The target is Polymerase nucleotidyl transferase domain-containing protein.

Target sequence: MAGIKIAEPTLQEIVRQLLTAGRPDKIILFGSTARGQSTIESDYDLLVVENTEQPRHLRAAPYRRALKNLGHPKDILVWTMREITEWQNVPNAFITTALREGRTLYER

Starting nanobody, numbered sequentially along the chain: ELQLVESGGGLVQAGGSLTVSCAASGFTFSGYSMGWSRQAPGKERELVANITPHGYPSYEDTVKGRFTISRDNAKNTLYLQMNSLKPEDTAMYYCARDNMDTGYRDYWGQGTQVTVSG

Co-folded model of the target and the binder:
Amino acid sequence: MAGIKIAEPTLQEIVRQLLTAGRPDKIILFGSTARGQSTIESDYDLLVVENTEQPRHLRAAPYRRALKNLGHPKDILVWTMREITEWQNVPNAFITTALREGRTLYER
Amino acid sequence: ELQLVESGGGLVQAGGSLTVSCAASGFTFSGYSMGWSRQAPGKERELVANITPHGYPSYEDTVKGRFTISRDNAKNTLYLQMNSLKPEDTAMYYCARDNMDTGYRDYWGQGTQVTVSG
Repeated sequence: MAGIKIAEPTLQEIVRQLLTAGRPDKIILFGSTARGQSTIESDYDLLVVENTEQPRHLRAAPYRRALKNLGHPKDILVWTMREITEWQNVPNAFITTALREGRTLYER
Repeated sequence: ELQLVESGGGLVQAGGSLTVSCAASGFTFSGYSMGWSRQAPGKERELVANITPHGYPSYEDTVKGRFTISRDNAKNTLYLQMNSLKPEDTAMYYCARDNMDTGYRDYWGQGTQVTVSG
């Protein structure tokens, strides 16, 4: 099935909130194909690319707080460019799927 | 009452494999990032692996390529498959839930012992 149908004003607000909450270099929207069973209009995930020294598990919290009032539950992944480089040539890794099939919402 | 109960620990020889699991109850498991930490004797507790609600894993460098975290949201269960075990992997392994507002772990299980000999 083709792409996620999310209103453009909602996507613009998502980007605005993320840019206020942190310093992303890139923001990618991708759908949850593995879960196949979203009960809402779309089930989607966000990949934020940023250069950060934070431990991996702490990175997404400011972004989750920023998006709390926008409705949909979202997985937010925050990867550094170094981490992406380590994984970009691995077929079928989640990160390579997001990079290949996702929609870039913002790039610095 | 929120509970995290680990199981599956034991004694295994170096180079071997073991899977530990964590049964969760008392909260909406599918809404939380979850993880494994471990504590070796005389050392601080350290993060091992994390997994998001939709199943995107991350790993510390010391276990990357050897360990696999996974979750089954229908069964409220978290897993850690450990391959190519080394004596330095010997530790108490703890299941933990992440606070979704802060990212810090806010609830912990009692742990399951993994001992790697040889």

All structures and binding effects described here were predicted by computation, and none was measured in a laboratory.

## Step 1: Asp101

The first edit examined was the binder's aspartate 101 to methionine, in CDR3. Predicted binding was greatly diminished by it. Asp101 had made a salt bridge with target Lys68 and a backbone hydrogen bond to target Arg65, whereas the variant could not be placed reliably. Losing a negative charge beside this basic patch was a likely cause.

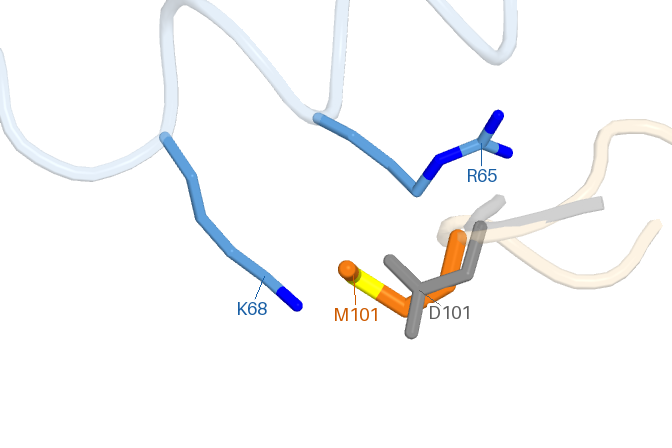
Aspartate 101 to methionine, laid onto the earlier pose, with the old side chain gray, the new one orange, and target Arg65 and Lys68 blue. The close-ups each come from a single predicted structure, whose polar contacts are dashed; the text counts only contacts that most of the models share.

## Step 2: Pro57 and Tyr104

The binder with proline 57 to alanine in CDR2 and tyrosine 104 to arginine in CDR3 was predicted to underperform the parent sequence. Pro57 had rested against target Phe94, and Tyr104 against target Leu58. No dependable binding mode emerged for the variant. Both edits probably weakened hydrophobic packing, although their effects could not be separated.

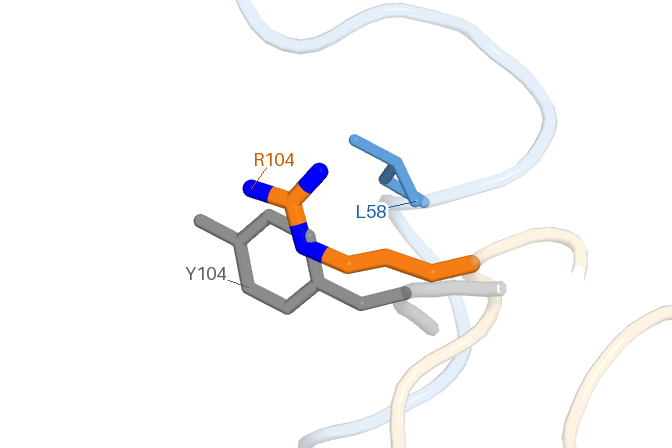
Tyrosine 104 to arginine, beside target Leu58.

## Step 3: Tyr56

For the tyrosine 56 to arginine variant, computed affinity fell steeply relative to the parent sequence. This CDR2 tyrosine had lain against target Phe30, Asp45, Asp75, Leu77 and Phe94, with a hydrogen bond to Asp45. Arginine gave no convincing complex despite the nearby aspartates, which suggested that a flexible, charged chain was a poor substitute for a ring in this partly hydrophobic pocket.

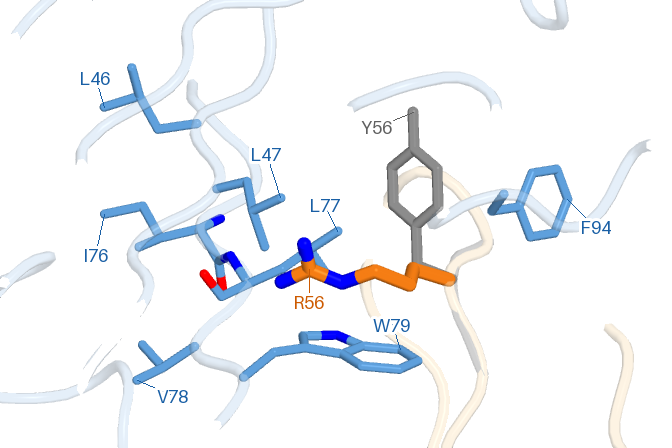
Tyrosine 56 to arginine, laid onto the earlier pose near target Leu77, Trp79 and Phe94.

## Step 4: Tyr56 and Met100

Here tyrosine 56 to phenylalanine was examined together with methionine 100 to phenylalanine. Modelled binding was diminished by the pair. The first edit removed the hydroxyl suited to bonding with target Asp45. The second replaced a CDR3 residue that had leaned on target Arg64 and made a backbone hydrogen bond to it. The variant's position was uncertain, and neither edit could be singled out.

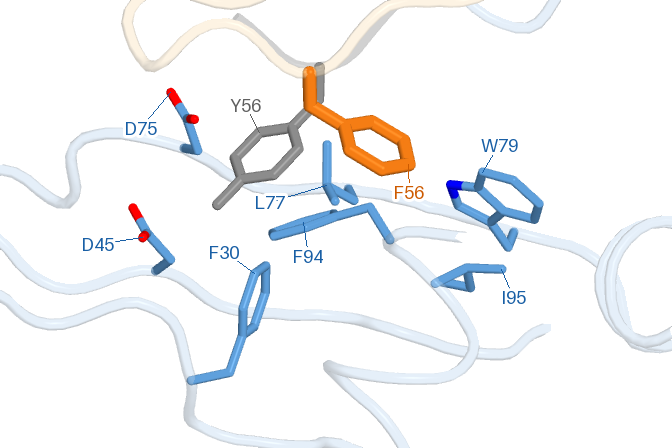
Tyrosine 56 to phenylalanine, among target Phe30, Asp45, Asp75, Leu77 and Phe94.

## Step 5: Asp98

The binder with aspartate 98 to glutamate, in CDR3, was predicted to outbind the parent sequence. Asp98 had only grazed target His57, but Glu98 formed a salt bridge with Arg64, on a target helix. The charge was unchanged, so the extra methylene presumably supplied the reach that the carboxylate needed. Glu98 was carried forward in the parent sequence.

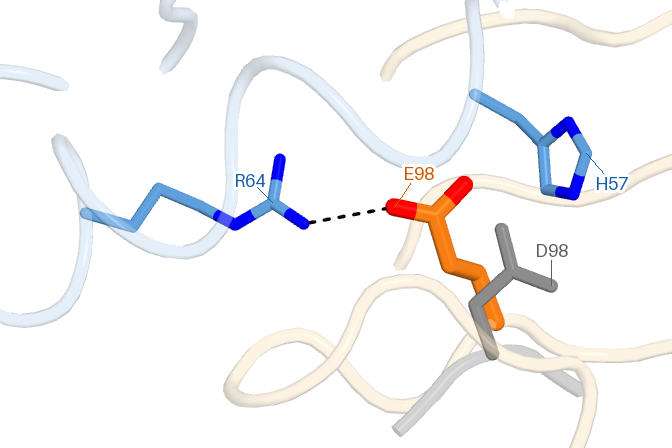
Aspartate 98 to glutamate, with target His57 and Arg64.

## Step 6: Tyr59 and Met100

For the variant with tyrosine 59 to phenylalanine and methionine 100 to glutamate, predicted affinity fell. In CDR2, Phe59 kept the backbone hydrogen bond to target Arg56 and added packing against target Trp87. Glu100 lost the methionine's packing and backbone hydrogen bond with target Arg64, merely brushing that residue and target Ala61. That loss seemed the likelier cause, though neither edit was isolated. Placing an acid near an arginine had not been enough to make a salt bridge.

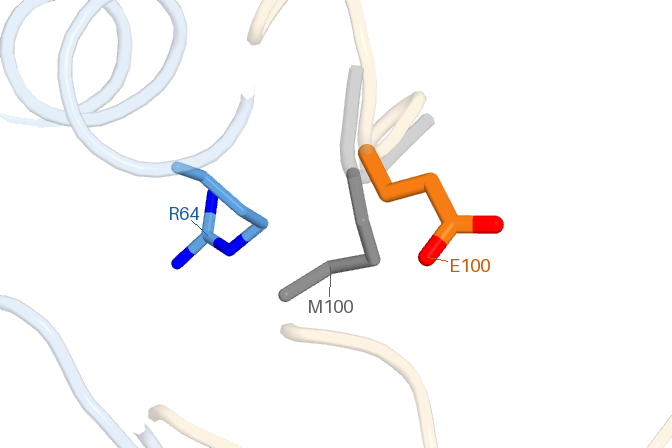
Methionine 100 to glutamate, beside target Arg64.

## Step 7: Pro53 and Met100

This step examined proline 53 to tyrosine with methionine 100 to tyrosine. Computed binding was sharply diminished. Pro53, in CDR2, had made only glancing contact with target Lys74 and Asp75, while Met100 had lain against target Arg64. The variant found no reliable orientation, perhaps because one or both bulky rings were hard to accommodate.

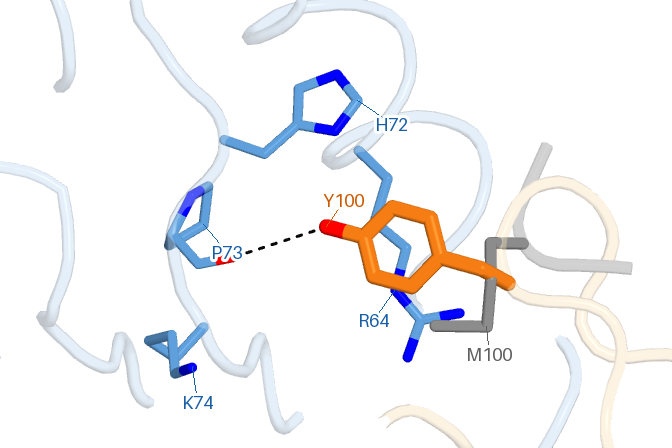
Methionine 100 to tyrosine, near target Arg64, His72, Pro73 and Lys74.

## Step 8: Tyr56

The binder with tyrosine 56 to phenylalanine alone was expected to underperform the parent sequence. The ring still sat against target Phe30, Asp45, Asp75, Leu77 and Phe94, but the hydrogen bond to Asp45 was gone. With the packing preserved, this comparison pointed to the hydroxyl itself, which probably satisfied a carboxylate partly shielded from water by the ring.

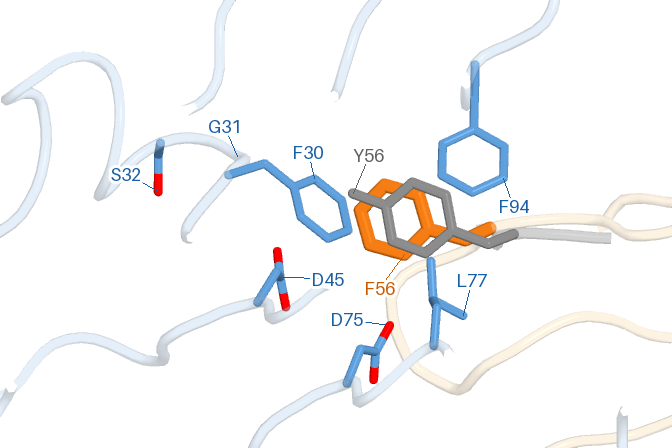
Tyrosine 56 to phenylalanine, with target Phe30, Asp45, Asp75, Leu77 and Phe94.

## Step 9: Gly103

For the glycine 103 to asparagine variant, modelled affinity fell far below that of the parent sequence. Gly103, in CDR3, had skimmed the helical surface formed by target His57, Leu58, Ala61 and Arg64, and the variant had no well-defined placement. Glycine may have been needed because there was little room for a side chain, or because the loop required its backbone freedom.

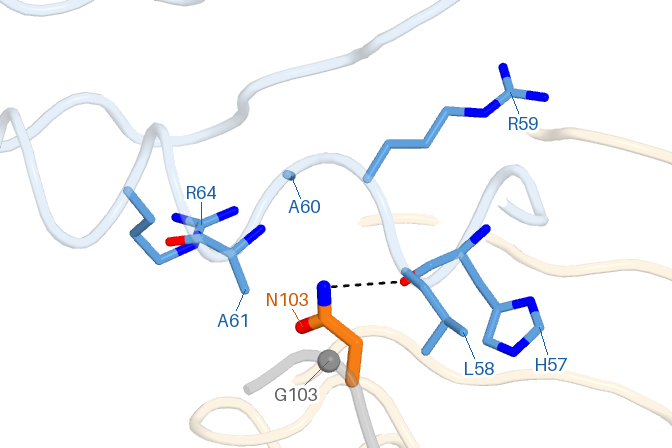
Glycine 103 to asparagine, near target His57, Leu58, Ala61 and Arg64.

## Step 10: Met100

Here methionine 100 to phenylalanine was examined on its own. Predicted binding was greatly diminished by it. The methionine's packing and backbone hydrogen bond with target Arg64 gave way to an unresolved complex. Taken with the tyrosine and glutamate variants, this suggested a preference for a flexible, nonpolar chain able to lie along the arginine.

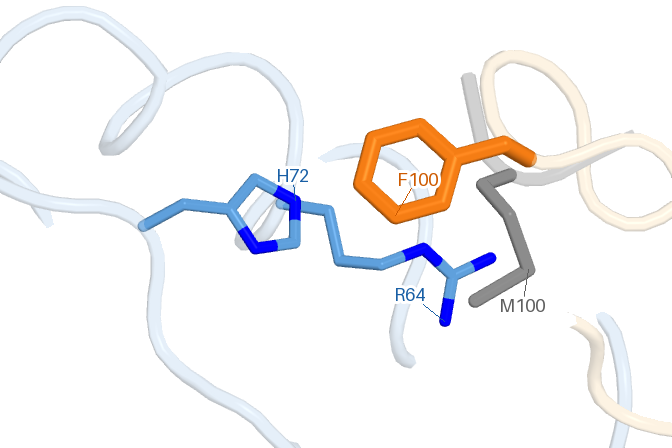
Methionine 100 to phenylalanine, with target Arg64 and His72.

## Step 11: Pro53

The binder with proline 53 to arginine was predicted to underperform the parent sequence by a wide margin. The proline had touched target Lys74 and Asp75 only lightly, and the arginine variant could not be positioned with confidence. Such slight contacts did not explain the loss. The compact, rigid proline may instead have helped to shape CDR2.

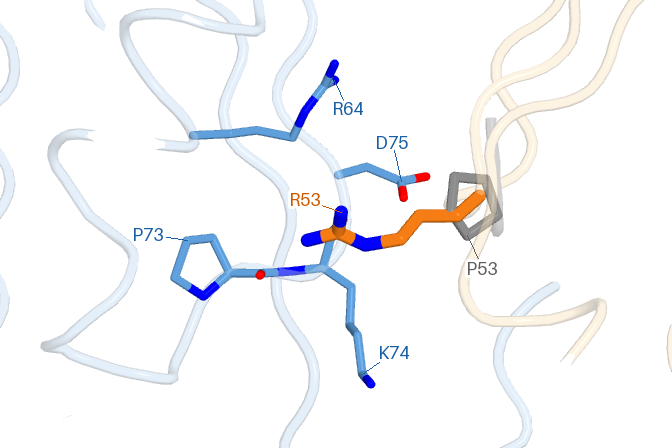
Proline 53 to arginine, laid onto the earlier pose near target Arg64, Pro73, Lys74 and Asp75.

## Step 12: Gly103 and Tyr104

For the variant with glycine 103 to histidine and tyrosine 104 to glutamate, computed affinity fell sharply. Gly103 had lain close to the target's helical surface and Tyr104 had covered target Leu58, but no trustworthy arrangement was found for their replacements. Crowding at the glycine site, a charge facing the leucine, or both could have been responsible.

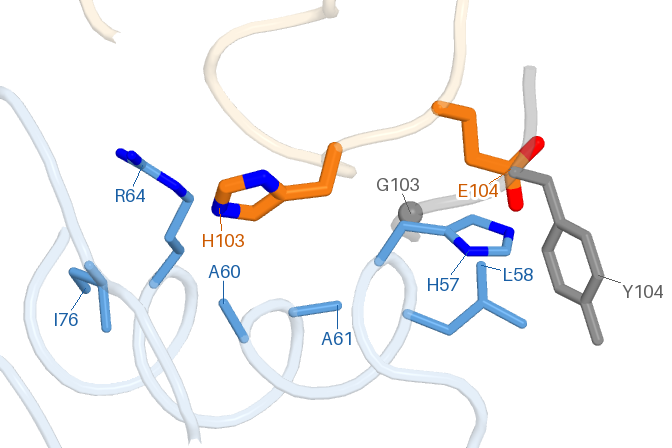
Glycine 103 to histidine and tyrosine 104 to glutamate, near target His57, Leu58, Ala61 and Arg64.

## Step 13: Gly55 and Arg105

This step examined glycine 55 to lysine in CDR2 with arginine 105 to phenylalanine in CDR3. Predicted binding was enhanced by the pair. Lys55, like the glycine, scarcely reached target Asp75. Arg105 had lacked a consistent partner, whereas Phe105 settled against target His57. Elsewhere, binder Ser58 gained a hydrogen bond to target Arg56.

Exchanging a positive charge for an aromatic contact near an arginine-rich surface was a plausible explanation, but neither edit was tried alone. Both joined Glu98 in the parent sequence.

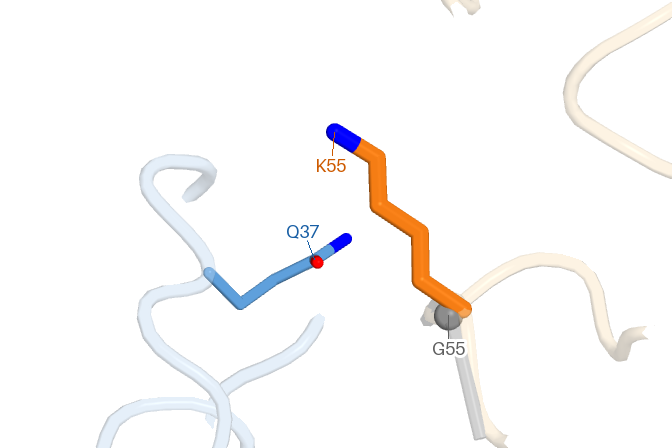
Glycine 55 to lysine, with target Gln37.

## Step 14: Tyr59

The binder with tyrosine 59 to threonine was expected to outbind the parent sequence. In that parent, Tyr59 had packed against target Trp87 and made a backbone hydrogen bond to target Arg56. Thr59 kept only the hydrogen bond, so the contacts did not account for the gain. Threonine's preference for an extended backbone may have helped. The edit was carried forward.

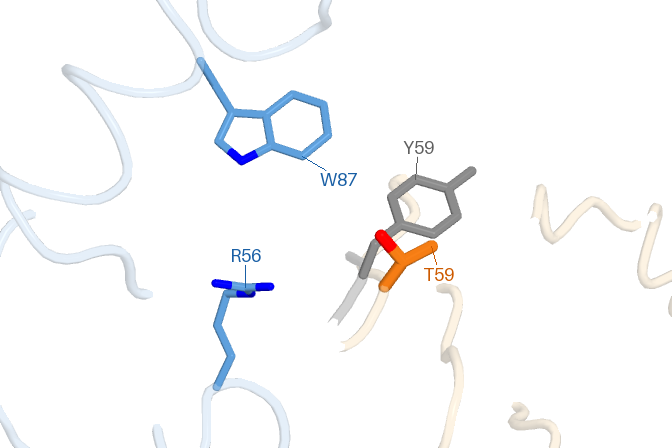
Tyrosine 59 to threonine, with target Arg56 and Trp87.

## Step 15: Pro53 and His54

For the variant with proline 53 to alanine and histidine 54 to arginine, both in CDR2, predicted affinity fell steeply. His54 had packed against target Asp43, Asp45 and Asp75, with a hydrogen bond to Asp45 and a backbone hydrogen bond to Asp75. Arg54 kept the backbone bond, lay against target Lys74 and Asp75, and formed salt bridges with target Asp43 and Asp45. Ala53, like the proline, just grazed target Asp75. These apparently favorable contacts left the loss unexplained.

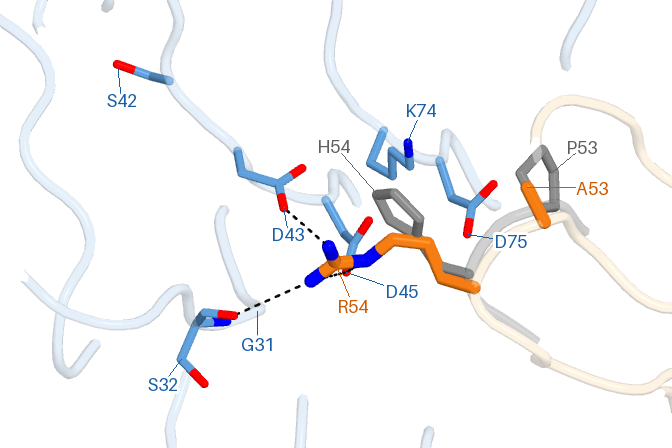
Proline 53 to alanine and histidine 54 to arginine, near target Asp43, Asp45, Lys74 and Asp75.

## Step 16: Pro53

Here proline 53 to histidine was examined. Modelled binding was severely diminished by it. The proline had made only marginal contact with target Asp75, yet the histidine variant yielded no credible complex. As with arginine, a disturbed loop conformation seemed more likely than the loss of a direct interaction.

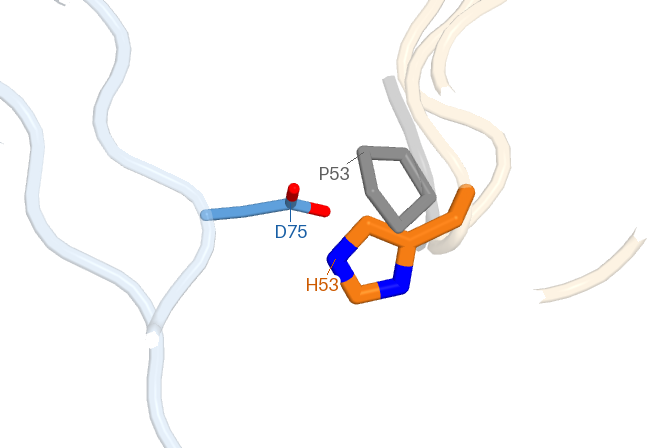
Proline 53 to histidine, beside target Asp75.

## Step 17: Tyr56 and Thr102

The binder with tyrosine 56 to glutamine and threonine 102 to lysine was predicted to fall far short of the parent sequence. Its placement remained unclear. Glutamine could offer a hydrogen bond but had no ring to set against target Phe30, Leu77 and Phe94. Thr102, in CDR3, had lightly touched target Leu58, Ala61 and Arg65, so a lysine there risked repulsion from the arginine. Either edit could have contributed.

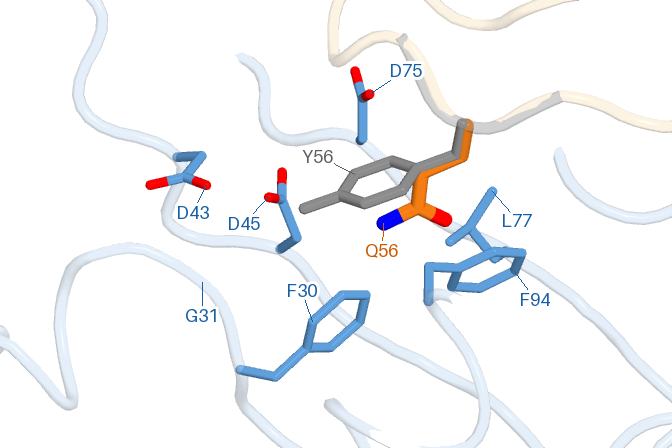
Tyrosine 56 to glutamine, laid onto the earlier pose among target Phe30, Asp45, Asp75, Leu77 and Phe94.

## Step 18: His54

For the histidine 54 to arginine variant, computed affinity stayed about level with the parent sequence. Where histidine had packed against the target's aspartate cluster and hydrogen-bonded to Asp45, arginine formed salt bridges with Asp43, Asp45 and Asp75. It also kept the backbone hydrogen bond to target Asp75 and added a hydrogen bond to the backbone of target Tyr44. The cost of desolvating and ordering a long, charged chain may have offset these gains, and His54 was retained.

Because this edit was roughly neutral alone, the loss in step 15 pointed to proline 53 to alanine, at least in combination with Arg54.

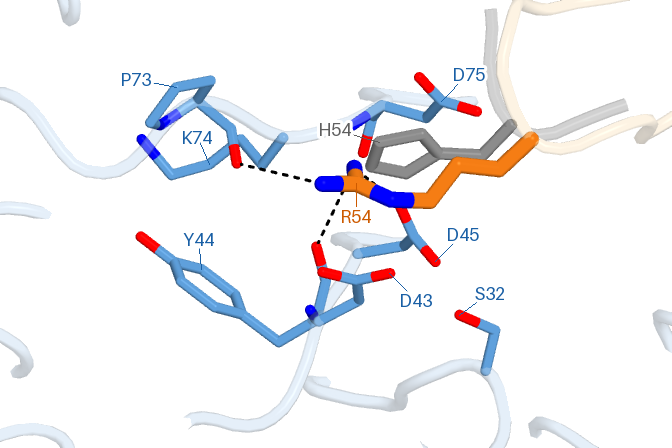
Histidine 54 to arginine, with target Asp43, Tyr44, Asp45 and Asp75.

## The best design and what the target favors

The best variant was that of step 14, carrying glycine 55 to lysine, tyrosine 59 to threonine, aspartate 98 to glutamate and arginine 105 to phenylalanine. Its predicted binding was far better than that of the starting design, and its interface was modelled with moderate confidence.

Final sequence: ELQLVESGGGLVQAGGSLTVSCAASGFTFSGYSMGWSRQAPGKERELVANITPHKYPSTEDTVKGRFTISRDNAKNTLYLQMNSLKPEDTAMYYCARENMDTGYFDYWGQGTQVTVSG

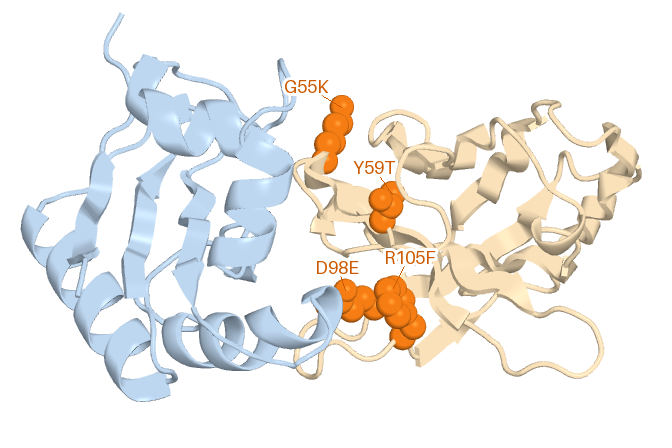
The whole final complex, with the target pale blue, the binder pale orange, and the side chains that differ from the start as orange spheres.

In the binder's CDR2, the predictions favored tyrosine at 56, with its ring against target Phe30, Leu77 and Phe94 and its hydroxyl bonded to target Asp45. Histidine and arginine served about equally at binder position 54 as hydrogen-bond donors to the aspartate cluster, while binder Thr52 bonded to target Asp75. Proline was favored at 53, probably for loop shape, and threonine was preferred to tyrosine at 59, where it joined binder Ser58 in engaging target Arg56.

In CDR3, the predictions favored acidic and nonpolar side chains against the target's basic helical face. Binder Glu98 reached target Arg64, the flexible Met100 lay along it, and Asp101 made a backbone hydrogen bond to target Arg65. Glycine suited binder position 103, and the aromatic rings at 104 and 105 covered target Leu58 and His57, although those two positions were only edited alongside others.

The predictions argued against replacing the binder's Pro53 or Gly103, removing the ring or hydroxyl of Tyr56, putting a ring or an acid at 100, or trading Asp101 for methionine. Contacts alone were an incomplete guide, since some residues that hardly met the target were costly to replace, while extra salt bridges at binder position 54 brought no clear predicted gain.